# Side-chain changes in a minibinder against bacterial aspartate kinase

The surface that this binder covered on bacterial aspartate kinase combined β-strands, their adjoining loops and one face of a helix. It offered backbone groups for hydrogen bonding alongside aromatic, aliphatic and charged side chains.

Target sequence: MTDPQKIETGGLIYKGHISMVGLIGIPTQPGIGGRYFSHLAEADIHVELIVNLFDGDKYDHILVCVDRDNFDATLEITQKIHEMVGSQSIIHDRNVALVCISSLDFEESQVIAGHMFKTLGDNDINILGISSSVSSVTCMIEDKDLDKALFELRQAFIL

Starting sequence of the 63-residue minibinder: MLRSYLFLKEEAKEVKRKYPNLRQGDEFTYKGKRYIVASIIYDDDDDDDDDGLKAILALELPQ

This is the structural model for those sequences.
């Protein structure tokens, strides 16, 4: 029997026309993230999403999502921070999108995450980054996958 | 707030050894903590001689 479950949620929101830029392998020093975000703020770059990735004991990784019109400026600032702090590399993707499902019950976020990740994976949609709060789960995906992601998520959840 | 984890090559291999059929959306345990797989990342060089596994992106779950 296929999984017949639909999970009740508080809704689905999405955002296209965004880009991702990331710092990989940031040394574990206090204030590096704050320095990065301060430089973006000084340049009036609005950050749509911040993804912090933890890899155990050695490094942090930070991805930021910005409006696509700010991609070049964000990449320039990211290069400056990269050189300043000695991170390992920069990644970027000009064409990404965000899909976010909210929960009415904060204890249900992990159930939503699992179902969301499975739904996207079953449809060959790679997840480039994730962010979770007590009341929502956000996935960053390639922009080309946005329409399929929305279609499949609307089938998999009660929105 | 739940943390995102990136399991790099050796840790990712250790997880796949214990959970060989692991897929996006599956739950696993590593060093006493629970996770849900968001992505399994392979080398995109299309090198058949590599085992291919680069990383596992996961969301850490509360206890």
């Amino acid at each position: 029997m296929t999984d017949p479950q639909k999970i009740e949620t508080g809704g689905l929101i999405y955002k296209g026309h965004i880009s991702m830029v990331g710092l990989i392998g940031i040394p574990t020093q206090p204030g590096i993230g704050g320095r990065y975000f301060s430089h973006l703020a000084e340049a009036d770059i609005h950050v749509e999403l911040i993804v912090n990735l933890f890899d155990g004991d050695k490094y942090d990784h930070i991805l930021v999502c910005v409006d696509r019109d700010n991609f070049d400026a964000t990449l320039e600032i990211t290069q400056k921070i990269h050189e300043m702090v000695g991170s390992q590399s920069i990644i970027h993707d000009r064409n990404v999108a965000l899909v976010c499902i909210s929960s009415l019950d904060f204890e249900e976020s992990q159930v939503i995450a699992g179902h969301m990740f499975k739904t996207l994976g079953d449809n060959d949609i790679n997840i480039l980054g994730i962010s979770s709060s007590v009341s929502s789960v956000t996935c960053m995906i390639e922009d080309k996958d946005l329409d399929k992601a929305l279609f499949e998520l609307r089938q998999a959840f009660i929105l | 707030m739940l943390r995102s984890y990136l399991f790099l090559k050796e840790e990712a291999k250790e997880v796949k050894r214990k959970y060989p059929n692991l897929r996006q959306g599956d739950e696993f345990t590593y060093k006493g903590k629970r996770y849900i797989v968001a992505s399994i990342i392979y080398d995109d060089d299309d090198d058949d001689d590599d085992d291919g596994l680069k990383a596992i992106l996961a969301l850490e779950l509360p206890q």

No experiment underlies the structures or binding outcomes described here; all are computed predictions. At each step, a script changed the parent sequence, meaning the best design up to that point, and the variant was compared with that parent. All changes were made in the binder.

## 1. R23K

Binder loop residue R23, which formed a salt bridge with target D122, was changed to lysine. The predicted stability of the complex was about the same, and the parent sequence was kept. K23 lost the bridge and lay near the like charge of target K118, which suggests that this ion pair contributed little.

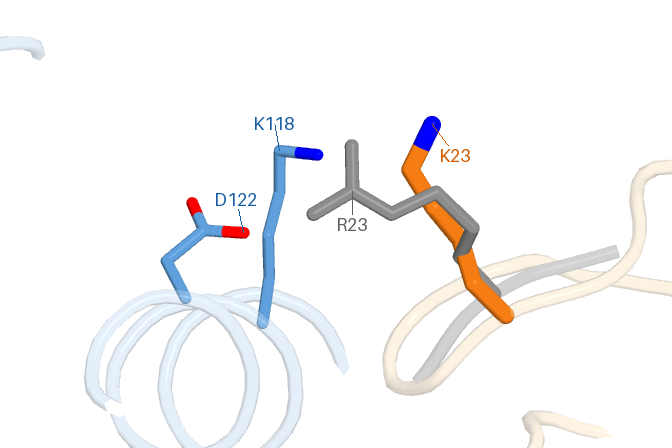
R23K beside target K118 and D122, with the old side chain in gray, the new one in orange and target residues in blue. Dashes in these pictures mark polar contacts in a single prediction; only those that persist from model to model count as bonds in the text.

## 2. L59D and L61V

Two binder leucines were replaced by aspartate and valine: strand residue L59, which rested against target F117, I130 and S132, and loop residue L61, which met target Q110. The pair was predicted to destabilize the complex and was discarded. The variant could not be placed reliably on the target. Burying a carboxylate against hydrophobic side chains is a likely cause, although L61V may have contributed.

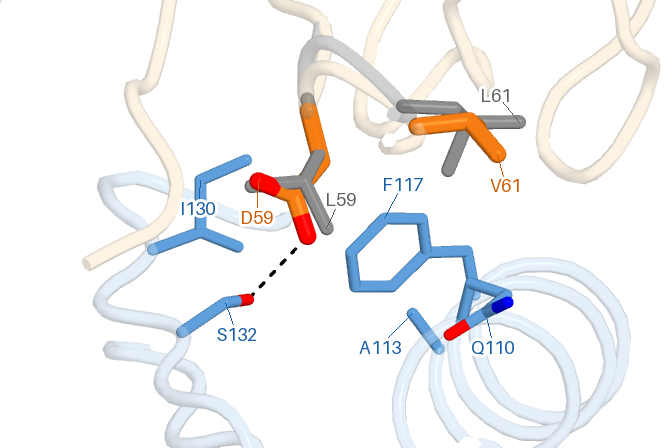
L59D and L61V with target Q110, A113, F117, I130 and S132.

## 3. L8H and I36F

In the binder's strands, histidine replaced L8, which touched target D55, and phenylalanine replaced I36, which lay against target G114 and F117. Predicted stability was essentially unchanged, so neither was adopted. H8 only grazed D55, whereas F36 extended along the target helix to Q110 and A113. A gain at one site may have offset a loss at the other, or both changes may have been neutral.

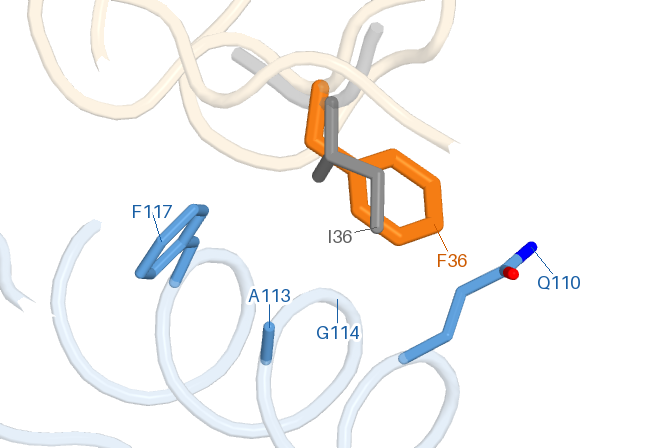
I36F with target Q110, A113, G114 and F117.

## 4. R3K

Binder R3, a loop residue leaning on target F54, became lysine. The change was predicted to be roughly neutral, and the parent sequence stood. K3 kept the F54 contact, and binder P62 gained one with target F106. Lysine, like arginine, has a long aliphatic stem that could plausibly lie against an aromatic ring.

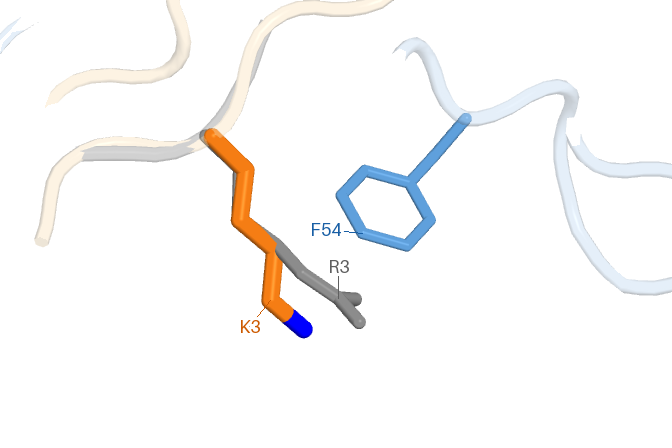
R3K with target F54.

## 5. M1L and Q24L

Leucine was introduced at two binder loop positions. M1 had only brushed target S132, S133 and V134, while Q24 hydrogen-bonded to the backbone of target F117 and I125 and touched G121. Together the changes were predicted to destabilize the complex, and they were dropped. No dependable bound arrangement emerged. Leucine may suit these polar backbone groups poorly, but its effect was not separated from that of M1L.

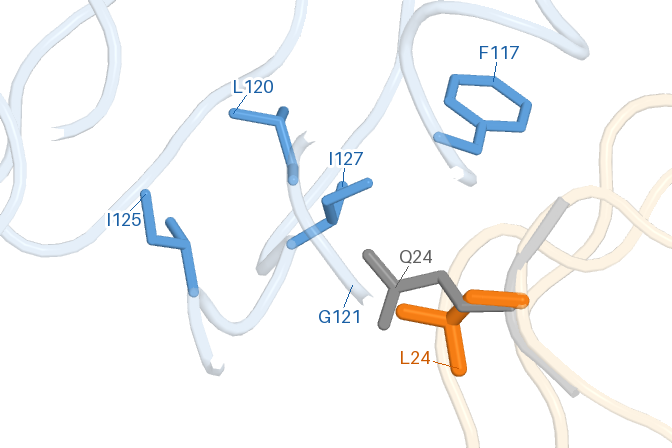
Q24L with target F117, G121 and I125.

## 6. P62K

Near the binder's C-terminus, loop residue P62 sat against target Q110 and was changed to lysine. This was predicted to stabilize the complex, and the variant became the parent sequence. K62 hydrogen-bonded to Q110 through its own backbone. The benefit may therefore have come from releasing proline's constraint on the main chain more than from adding a charge.

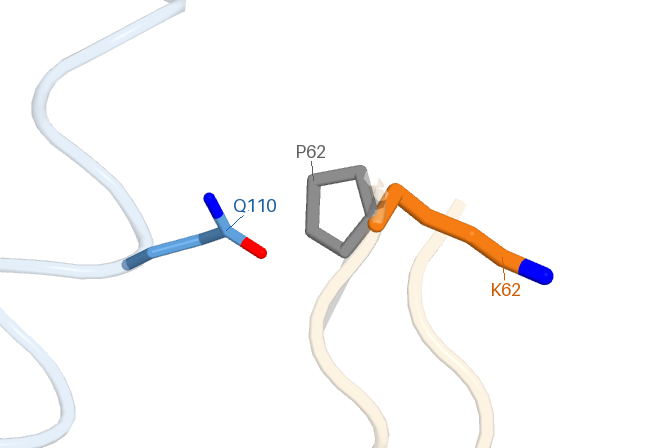
P62K with target Q110.

## 7. L6V and G25L

Valine replaced binder L6, which paired its backbone with target F54 and contacted target L53 and H61. Leucine replaced binder G25, a strand residue just within reach of target G114, F117 and K118. The combination was predicted to destabilize the complex greatly and was rejected. Without a trustworthy model of the bound variant, the cause remained open: valine may have been too short, or leucine may have crowded the target helix.

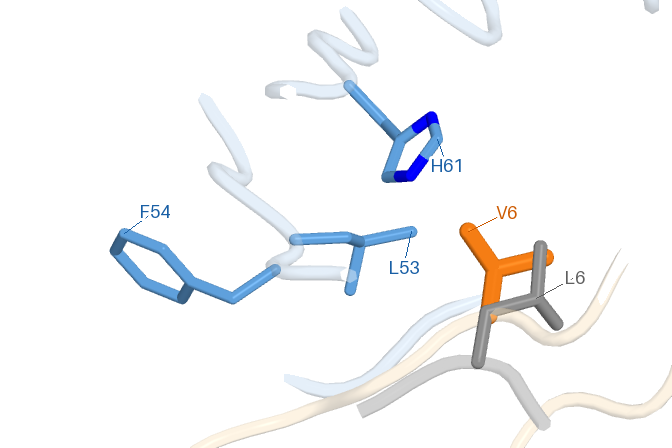
L6V with target L53, F54 and H61.

## 8. E11Q, Q24D and A38L

This step changed binder E11, a helix residue in marginal contact with target D55, together with Q24 and A38. Q24 bonded to the backbone of target F117 and touched G121 and I127, and strand residue A38 nestled among target F117, I127 and I130. A large destabilization was predicted, and the parent sequence was retained. The binder's position became uncertain. Leucine may have overfilled the space that alanine occupied, and aspartate cannot donate hydrogen bonds to backbone carbonyls, but neither change was tested alone.

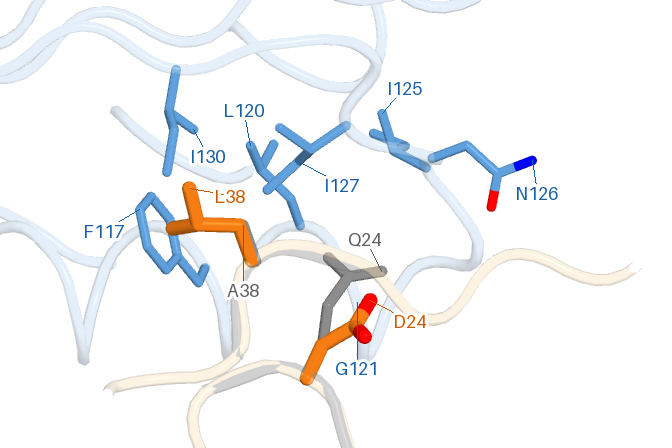
Q24D and A38L, laid onto the earlier design's pose, with target F117, G121, I127 and I130.

## 9. L2M and S4A

Binder loop residue L2, which touched target Q110 and S132, became methionine. Strand residue S4, which paired with the backbone of target F54 and hydrogen-bonded to that of I130, became alanine. The changes were predicted to stabilize the complex, and both were carried forward. M2 contacted target S109 and Q110 and made a backbone hydrogen bond to S132, which binder L59 no longer touched. A4 kept the strand pairing and lay against I130 without serine's hydrogen bond. The flexible methionine may have fitted better, although the gain belonged to the pair.

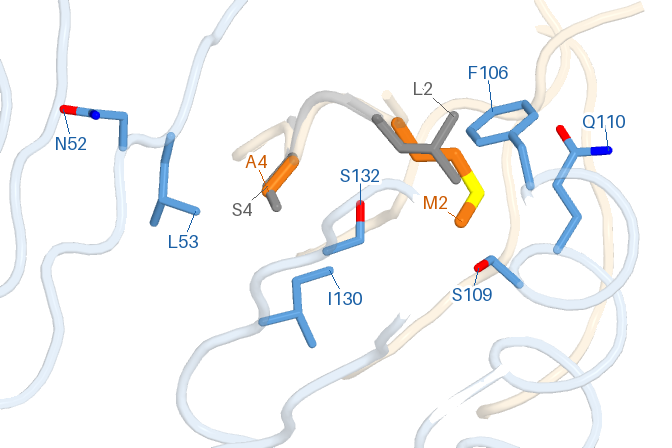
S4A and L2M with target residues including S109, Q110, I130 and S132.

## 10. R3V

Binder R3, still against target F54, was changed to valine. The substitution was predicted to destabilize the complex and was not kept. V3 also touched F54, so the contacts did not explain the result. Since lysine was tolerated, length or positive charge may matter here.

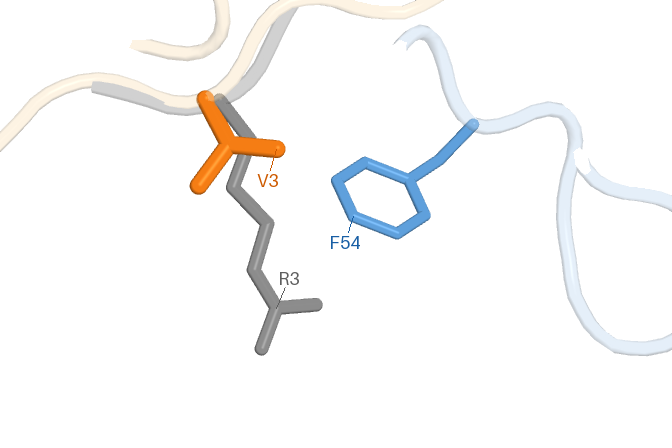
R3V with target F54.

## 11. Q24E and L57G

Glutamate replaced binder Q24, then bonded to the backbone of target F117 and I125. Glycine replaced binder L57, a strand residue seated against target L53, I127, G129 and I130. These changes were predicted to destabilize the complex severely and were abandoned. E24 kept only its G121 contact, G57 made no lasting contact, and binder S39 lost its hydrogen bond to the backbone of target I127. Removing leucine probably left a hydrophobic cavity, and the new charge may have added to the cost.

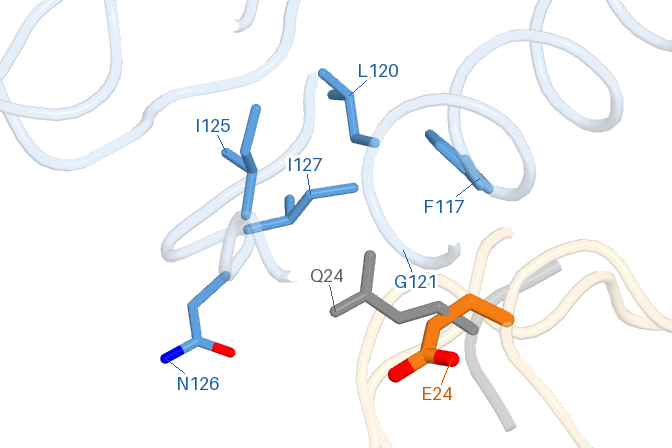
Q24E with target F117, G121, I125 and I127.

## 12. L59R

Arginine was substituted for binder L59, which lay against target F117 and I130. The model predicted a destabilized complex, so leucine stayed. R59 hydrogen-bonded to target S109 and S132 and touched A113 and F117, but it lost I130, and binder M2 lost its contacts with target S109, Q110 and S132. The new polar bonds apparently did not repay the lost packing and the disturbance to a neighbor.

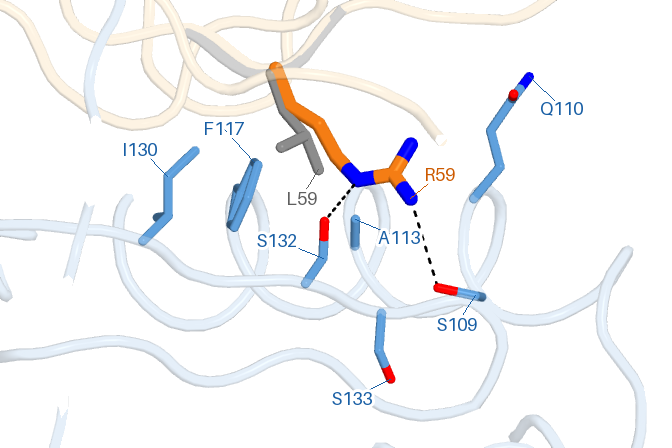
L59R with target S109, A113, F117, I130 and S132.

## 13. A4S and Q24N

Binder A4, paired with target F54 and touching I130, reverted to serine, while Q24, bonded to the backbone of target F117 and I125, was shortened to asparagine. Predicted stability hardly moved, and the parent sequence remained. S4 regained its hydrogen bond to the I130 backbone, and N24 touched only target G121. Either the effects cancelled or these side-chain hydrogen bonds were worth little.

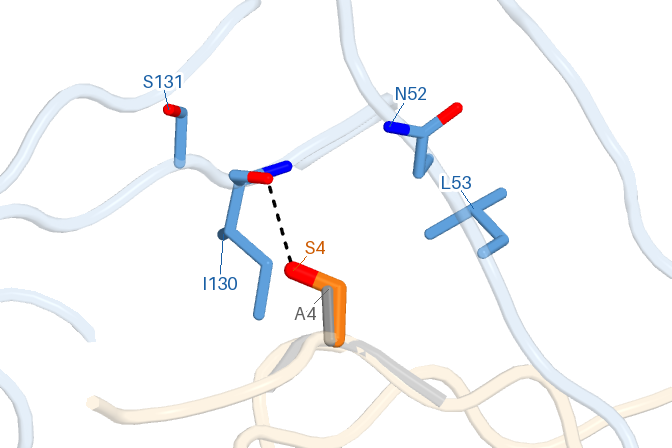
A4S with target N52, L53, I130 and S131.

## 14. A58G

Binder strand residue A58, in glancing contact with target I130, became glycine. This was predicted to destabilize the complex and was set aside. G58 made the same faint contact, and binder Q24 gained packing against target F117, so the contacts offered no explanation. Glycine may have loosened the strand that presents binder L57 and L59.

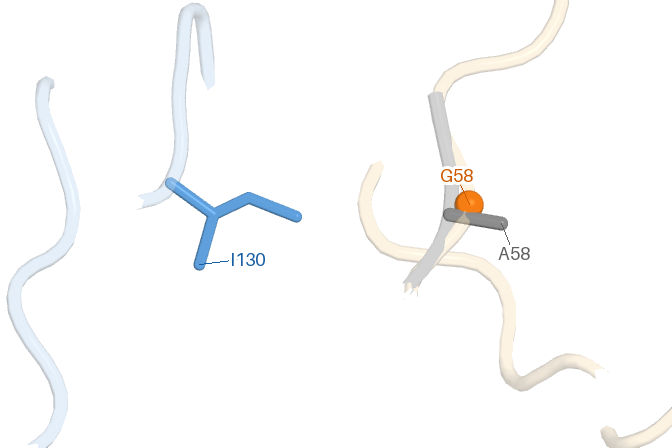
A58G with target I130.

## 15. E11S and E14R

Two glutamates in the binder's helix became serine and arginine. E11 had lain near the like charge of target D57, and E14 had no persistent partner on the target. The pair was predicted to stabilize the complex and entered the parent sequence. Neither new residue engaged the target steadily, although binder L8 gained contact with target H61. Reduced repulsion from the acidic region around target D55 and D57 is a plausible reason, to which either change could have contributed.

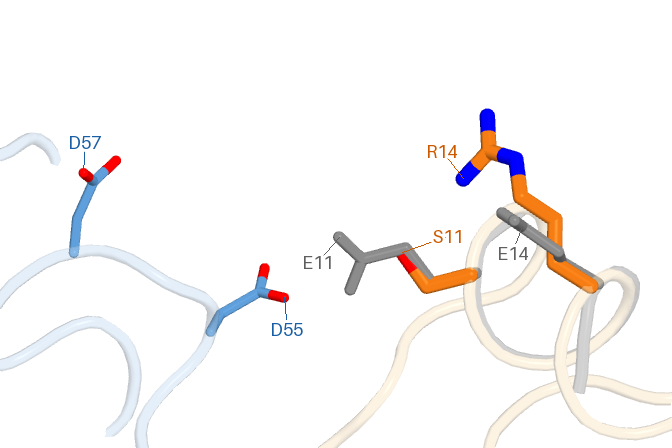
E11S and E14R with target D55 and D57.

## 16. R3H and Y5R

Binder R3 and the nearby strand residue Y5, both resting on target F54, became histidine and arginine. The changes were predicted to destabilize the complex and were not retained. H3 still touched F54, but R5 left it for target D55, hydrogen-bonding to that residue's backbone. The loss of aromatic packing, of the long cationic side chain at position 3, or of both may have been responsible.

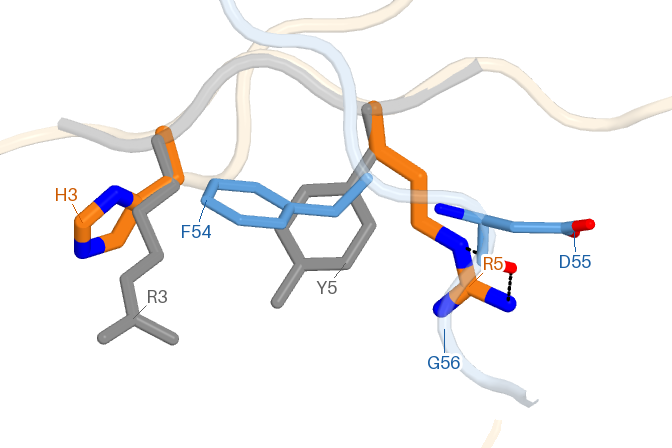
Y5R and R3H with target F54, D55 and G56.

## 17. Q24S, I41S and L53V

Serine replaced binder Q24, which bonded to the backbone of target F117 and touched G121. Binder I41, in a strand, and binder L53, in a loop, had no consistent target contacts and became serine and valine. The three changes were predicted to stabilize the complex and were adopted. S24 only skimmed target F117, K118 and G121, S41 and V53 stayed unengaged, and binder L8 lost its contact with target H61. The contacts did not account for the gain, but they suggested that glutamine's hydrogen bonds were dispensable.

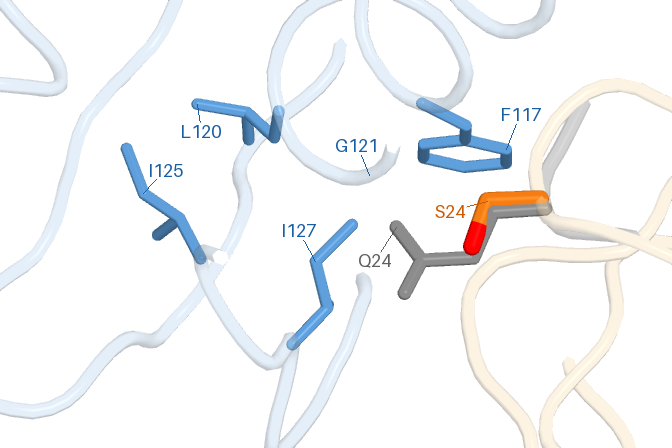
Q24S with target F117, G121, I125 and I127.

## The final design and the target's preferences

The best design came from step 17 and carried L2M, S4A, E11S, E14R, Q24S, I41S, L53V and P62K. Its complex was predicted to be far more stable than the starting one, with a confidently modelled interface.

Final sequence: MMRAYLFLKESAKRVKRKYPNLRSGDEFTYKGKRYIVASISYDDDDDDDDDGVKAILALELKQ

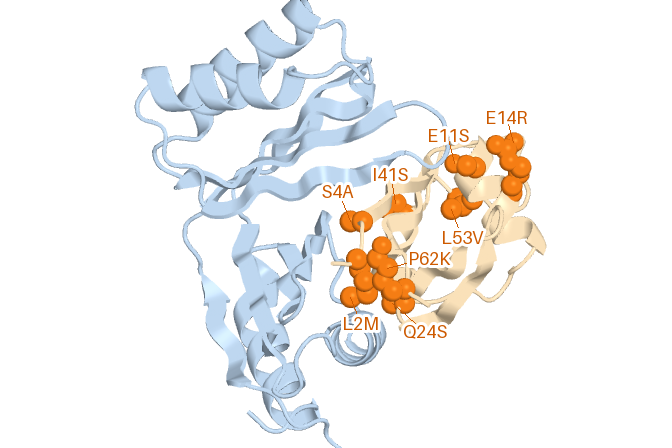
The final complex, with the target in pale blue, the binder in pale orange and side chains that differ from the start as orange spheres.

The predictions favored a binder strand that paired with target F54 through the backbone at positions 4 and 6, with a small residue at 4 and leucine at 6. A long cationic side chain at binder position 3 and tyrosine at 5 also lay against F54. Binder I36, a small A38, L57 and L59 covered the hydrophobic patch around target F117, I127 and I130. Near target Q110, lysine was favored over proline at binder position 62. Methionine at 2, serine at 24 and less negative charge at 11 and 14 were also favored, although only as parts of combined changes.

The predictions argued against charge at binder position 59, glycine at 58 and valine at 3. Less directly, they disfavored shortening L6 or L57, enlarging G25 or A38, and placing leucine or an acidic residue at 24. Overall, they favored preserving strand pairing and hydrophobic fit over adding side-chain hydrogen bonds.